Biochemist: A loop proline on our target, the dual-action ribosomal maturation protein DarP, sits against the first helix of a 91-residue minibinder.

The target sequence is: MHNDFYKLETSASDSEPENGEPENPEQAEWVSKSQLKREAHSLTELGKKLVQMDKSLLAKIPLPDNLLEAINSAKNIRQHGALKRQLQYIGKLMRKTDPEPIQAAYEVATNHYRADSQQLHKIENWRDRLLSEGDNALGELTDLHPDADRQHLRQLMRSAKKERELNKPPRAARELFQYLKELVASG

The starting binder is: SGHGTNKEESELTFKILKAMYALQMAIYAGQAGNFDEKKTLELFEKLVSLYEEAVEKFGEREDLKDFIDVMKFFVKAAERNIKKLIAKAAQ

In silico complex, binder last:
């Protein structure tokens, strides 16, 4: 008998709403902000995003069969008026099947791709620091990644700096980026 | 250890997305008359475990606050819908 669901807690929100009357102002505010966020991002706009989403990523969004069918059909519509009507129909279907899980899954899926982008920016930042700060950044990198080839990195850093000075194609800078990418990914 | 790496974040986010998918599809099946209470509750507990891991690893990161809030919102919505399915099955 499993009527005892796990309750999510923060120090600010520790109970579920009572019968439509929120007694915890923080819980009521949180729910209200979620509702406003959905309204500001109208279900037509969410539908548009799902229609534009790549099919492989769309397959990860939990959609009932009728809604998935409507979204796939919309992908084939070229005429703006017909597409607008189909997007409104998709929004209606989402309300009938509770759009909140769909919106949440969309946000989780897009956050996954943001995290991958942030890792690439971290690697770019290391490359830029190595080229601007030299041995200070190299020392820090090798402290974090003891398996790093310090001599190889120095050679790439010297070559990349020279390429920049001579306004040459950034071959060594690209090689430095690839080495850093492999080094950070392993660690 | 207040901050997970971007690789850990990406891997956990993927696990969370898969768990959200499995649970919501089980809820849809229940709403269509094919409610498997035991499996649905197991999927719910898995998602809650992943949420707790996300809070532990990333709860201090201001840039991930909205992500954590989205997960909490999903878990609350799933809990509400599962309670409705259990109540309906008892009738």
């Amino acid at each position: 008998m499993h009527n005892d669901f796990y309750k999510l807690e923060t120090s600010a929100s520790d109970s579920e709403p009572e019968n439509g009357e929120p007694e915890n102002p923080e819980q009521a505010e949180w729910v209200s902000k979620s509702q406003l966020k959905r309204e500001a991002h109208s279900l037509t706009e969410l539908g548009k995003k799902l229609v534009q989403m790549d099919k492989s990523l769309l397959a990860k969004i939990p959609l009932p069969d009728n809604l998935l069918e409507a979204i796939n059909s919309a992908k084939n519509i070229r005429q703006h008026g017909a597409l607008k009507r189909q997007l409104q129909y998709i929004g209606k279907l989402m309300r009938k099947t509770d759009p909140e899980p769909i919106q949440a899954a969309y946000e989780v899926a897009t956050n996954h791709y943001r995290a991958d982008s942030q890792q690439l920016h971290k690697i770019e930042n290391w490359r830029d620091r190595l080229l601007s700060e030299g041995d200070n950044a190299l020392g820090e990198l090798t402290d974090l990644h003891p398996d790093a080839d310090r001599q190889h990195l120095r050679q790439l850093m010297r070559s990349a700096k020279k390429e920049r000075e001579l306004n040459k194609p950034p071959r060594a800078a690209r090689e430095l980026f690839q080495y850093l990418k492999e080094l950070v990914a392993s660690g | 250890s207040g901050h997970g790496t971007n690789k850990e974040e990406s891997e956990l986010t993927f696990k969370i997305l898969k768990a959200m998918y499995a649970l919501q599809m089980a809820i849809y099946a229940g709403q269509a008359g094919n409610f498997d209470e035991k499996k649905t509750l197991e999927l719910f507990e898995k998602l809650v475990s992943l949420y707790e891991e996300a809070v532990e690893k990333f709860g201090e990161r201001e840039d991930l606050k909205d992500f954590i809030d989205v997960m909490k919102f999903f878990v609350k919505a799933a809990e509400r819908n599962i309670k409705k399915l259990i109540a309906k099955a008892a009738q």

Structural biologist: That is target P62. Every structure and binding outcome here is predicted rather than measured. Each trial mutates the binder and is compared with the working design, the best so far.

Biochemist: Would F74L be a gain or a loss for binding?

Structural biologist: A large predicted loss. In helix 3, binder F74 rests against target P101 and A104. Leucine yields no reliable pose, perhaps because it cannot cover that patch as the ring does.

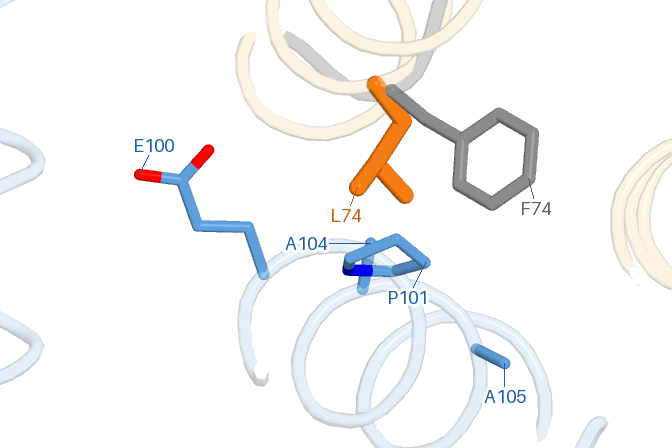
F74L laid onto the earlier pose near target P101 and A104, with the old side chain gray, the new orange and target residues blue. The close-ups each come from a single predicted structure, whose polar contacts are dashed; the text counts only contacts that most of the models share.

Biochemist: Is E9R/E79Y harmful or helpful to the complex?

Structural biologist: Helpful, by prediction. In helix 1, binder E9 touches target A115, while arginine only grazes target H112 and A115. In helix 3, binder Y79 trades glutamate's contact with target F5 for packing and a hydrogen bond with target E9. The pose shifts, bringing binder Y51 and V75 onto target F5. Both mutations enter the working design.

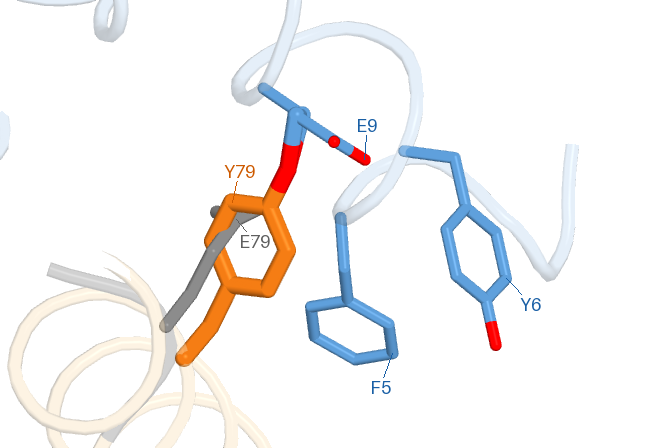
E79Y with target F5, Y6 and E9.

Biochemist: How does F74I/R80L alter recognition of the target?

Structural biologist: Predicted recognition worsens sharply, leaving no dependable pose. Helix 3 gives up both the ring against target P101 and A104 and a salt bridge to target E100.

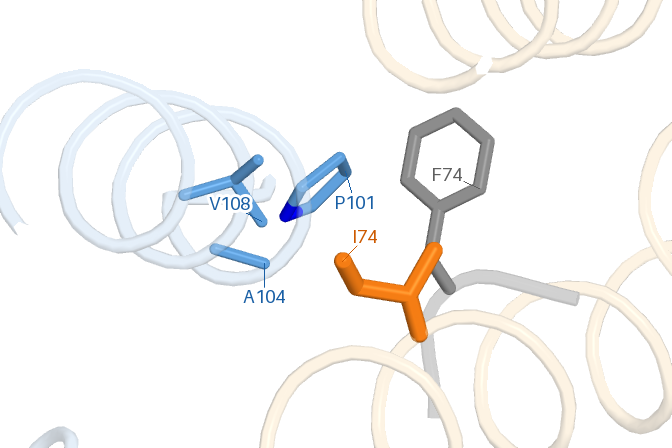
F74I with target P101, A104 and V108.

Biochemist: Is the T5I/E52S variant a stronger binder?

Structural biologist: No, it is predicted to be far weaker and cannot be placed reliably. Beforehand, binder T5, in a loop, skims target A185 and S186, and binder E52, in helix 2, touches target H2. These modest contacts don't explain such a loss.

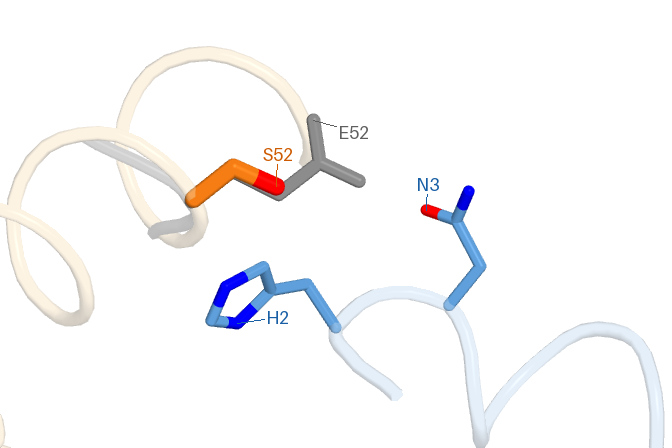
E52S laid onto the earlier pose near target H2 and N3.

Biochemist: Is V75T/K83Y likely to gain or lose affinity?

Structural biologist: It is expected to lose affinity. These helix 3 positions still meet target F5 and E9, respectively, though the pose shifts. Threonine's hydroxyl may suit the phenyl ring poorly, but neither mutation is tested alone.

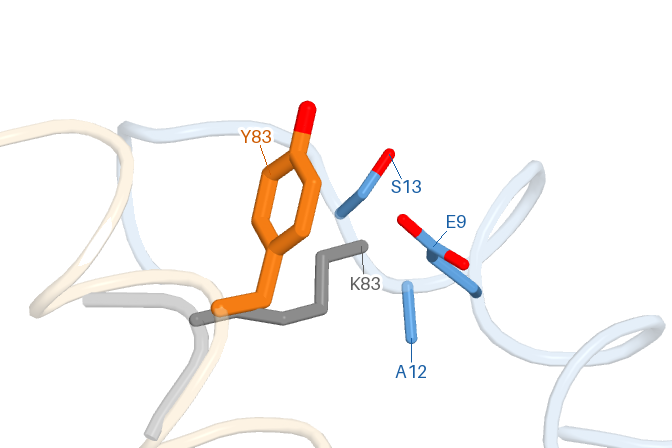
K83Y with target E9, A12 and S13.

Biochemist: Does M25R/F74E leave binding unchanged?

Structural biologist: No, computed binding falls steeply, with no trustworthy pose. Binder M25 lies against target P62, and binder F74 against target P101 and A104. Both mutations put charges on nonpolar patches, a plausible cost.

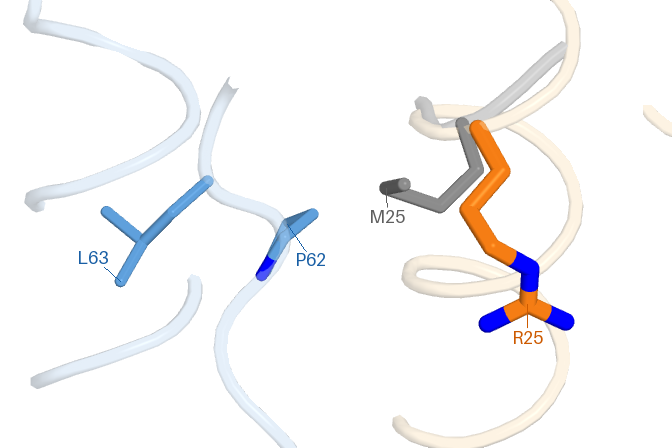
M25R laid onto the earlier pose near target P62 and L63.

Biochemist: Would Y79E be a gain or a loss?

Structural biologist: A predicted loss. Restoring glutamate removes the hydrogen bond and packing with target E9. In the shifted pose it touches target F5, which binder Y51 and V75 leave. Tyrosine may be the better neighbour for that acidic target residue here.

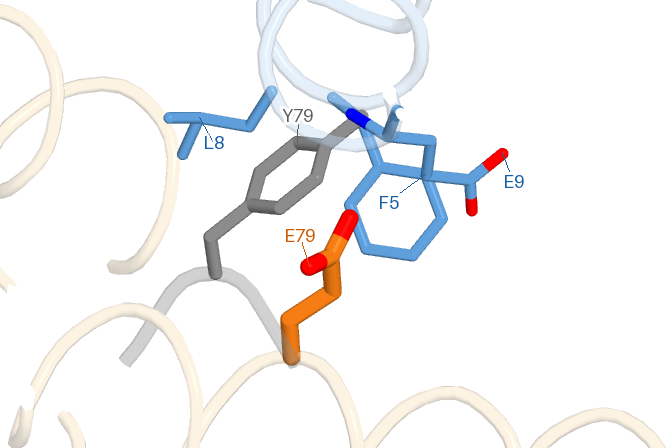
Y79E with target F5, L8 and E9.

Biochemist: Is S10T/Y51F harmful or helpful?

Structural biologist: Very harmful in the model, which finds no convincing pose. In the working design, binder S10 brushes target H112 and D116, and binder Y51 leans on target F5. An added methyl in helix 1 or a lost hydroxyl in helix 2 could matter, but the contacts don't say which.

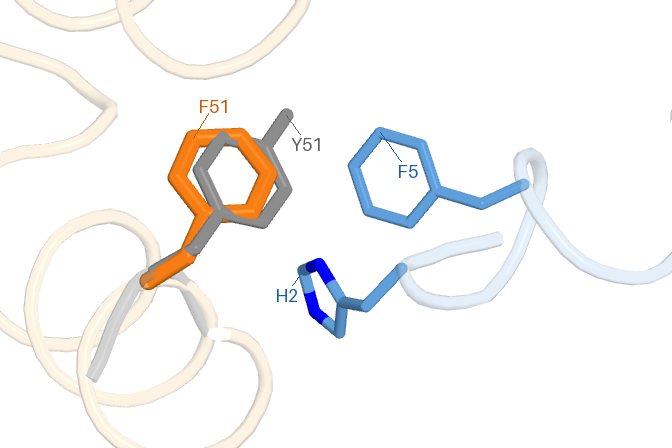
Y51F laid onto the earlier pose near target H2 and F5.

Biochemist: How does Y51M alter recognition?

Structural biologist: Modelled recognition worsens. Methionine touches target F5 just as tyrosine does, so no lost contact explains it. Perhaps a flexible chain fits less snugly than tyrosine.

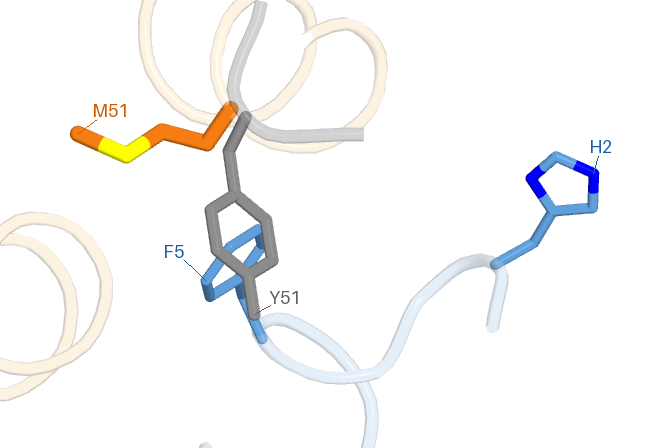
Y51M with target H2 and F5.

Biochemist: Is T13L/F74N a stronger binder?

Structural biologist: No, much weaker by prediction, with its placement uncertain. It replaces binder T13, which touches target H112, and swaps the ring against target P101 and A104 for a small amide. That fits the other losses at binder position 74, though T13L may contribute.

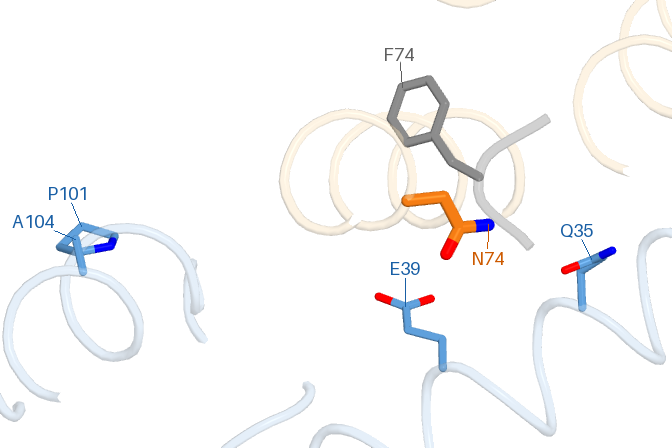
F74N with target Q35, E39, P101 and A104.

Biochemist: Is F14E likely to gain or lose affinity?

Structural biologist: It is expected to gain affinity. In helix 1, binder F14 lies against target H112. Glutamate keeps that contact, adds a hydrogen bond to it and forms a salt bridge with target K60, suggesting that this polar, basic patch prefers an acid. F14E joins the working design.

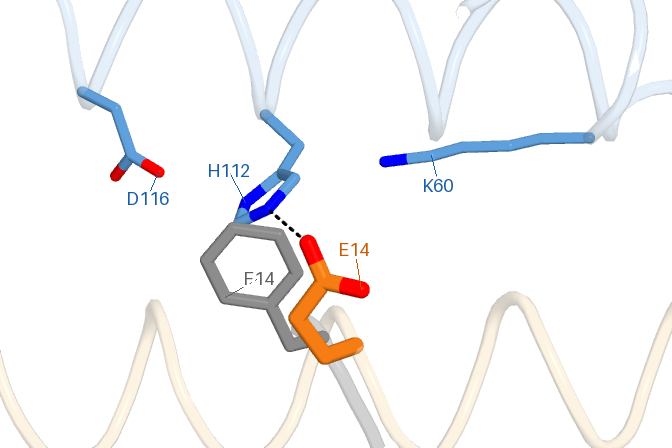
F14E with target K60, H112 and D116.

Biochemist: Does F67T/F73R leave binding unchanged?

Structural biologist: No, predicted binding goes up. Binder position 67 exchanges packing against target V108 for contact and a hydrogen bond with target N111. Binder position 73 still touches target E100, but arginine adds salt bridges to target E100 and E107. Polar partners seem to suit this edge, and both helix 3 mutations carry forward, their shares unresolved.

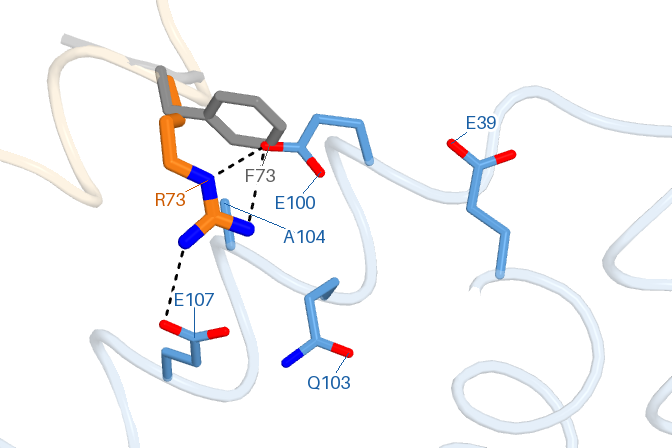
F73R with target E100, Q103, A104 and E107.

Biochemist: Would Y21K/Y79E be a gain or a loss?

Structural biologist: Neither, as computed. Binder Y21 spans target K60, I61 and P62; lysine keeps the proline contact and hydrogen-bonds to the backbone of target A59. Binder position 79 loses its hold on target F5 and E9. Since Y79E alone is unfavorable earlier, lysine may be compensating. The working design stays.

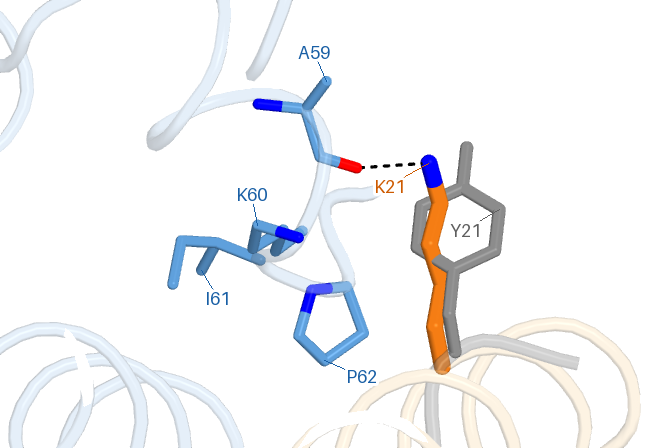
Y21K with target A59, K60, I61 and P62.

Biochemist: Is E45V/K76Y harmful or helpful?

Structural biologist: Neither; the prediction is roughly neutral. Valine removes binder E45's like-charge approach to target D4, but also its packing there, which might cancel out. Binder position 76 has no lasting target contact as lysine or tyrosine. Neither mutation is kept.

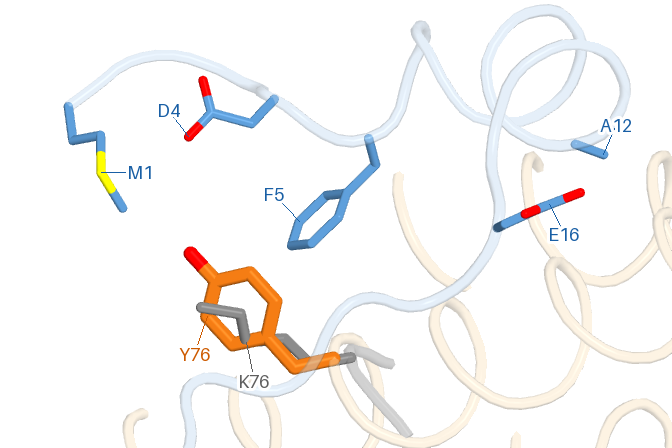
K76Y with target D4, F5 and A12.

Biochemist: How does R9E alter recognition?

Structural biologist: Predicted recognition is essentially unchanged. Binder R9 by now has a hydrogen bond to target H112, packing with target A115 and a salt bridge to target D116. Glutamate keeps none of these, so the contacts don't explain the tie. Arginine stays.

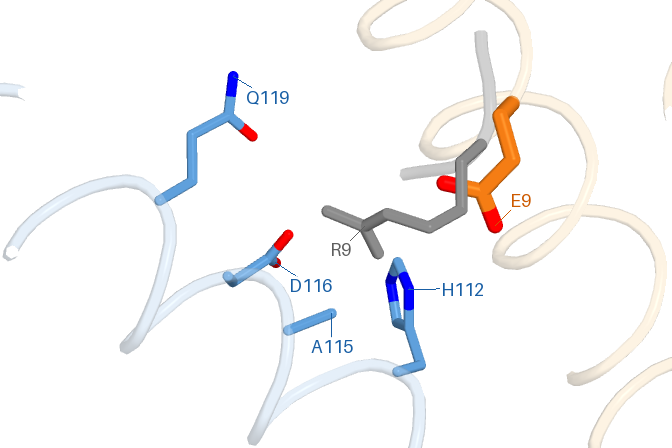
R9E with target H112, A115, D116 and Q119.

Biochemist: Which design comes out best overall?

Structural biologist: The one carrying E9R/F14E/F67T/F73R/E79Y, predicted to bind far better than the start, with a confidently modelled interface.

Its sequence is: SGHGTNKERSELTEKILKAMYALQMAIYAGQAGNFDEKKTLELFEKLVSLYEEAVEKFGEREDLKDTIDVMKRFVKAAYRNIKKLIAKAAQ

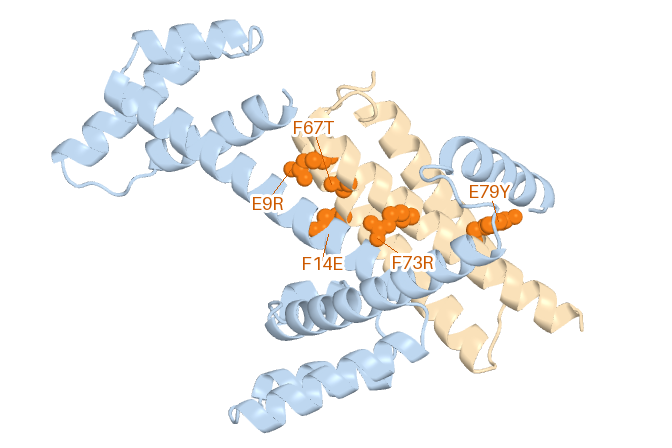
The whole final complex, with the target pale blue, the binder pale orange and side chains that differ from the start as orange spheres.

Biochemist: What does this target want from a binder?

Structural biologist: The predictions favor a nonpolar centre with matched polar edges. Centrally, they favor phenylalanine at binder position 74, against target P101 and A104. Binder Y21, M25 and Y28 cover target P62, though none is tested alone. Near the target's N-terminal helix, tyrosine does better than methionine at binder position 51 and, as a single change, better than glutamate at 79.

At the edges, they favor an acid at binder position 14 for target K60 and H112. They also favor binder T67 and R73 together, offering a hydrogen bond to target N111 and a positive charge to target E100 and E107. Binder position 9 accepts either charge, and 45 and 76 tolerate the pair tried.

They argue against the pairs T5I/E52S, S10T/Y51F and V75T/K83Y, and most consistently against replacing binder F74, since every variant lacking it fares far worse.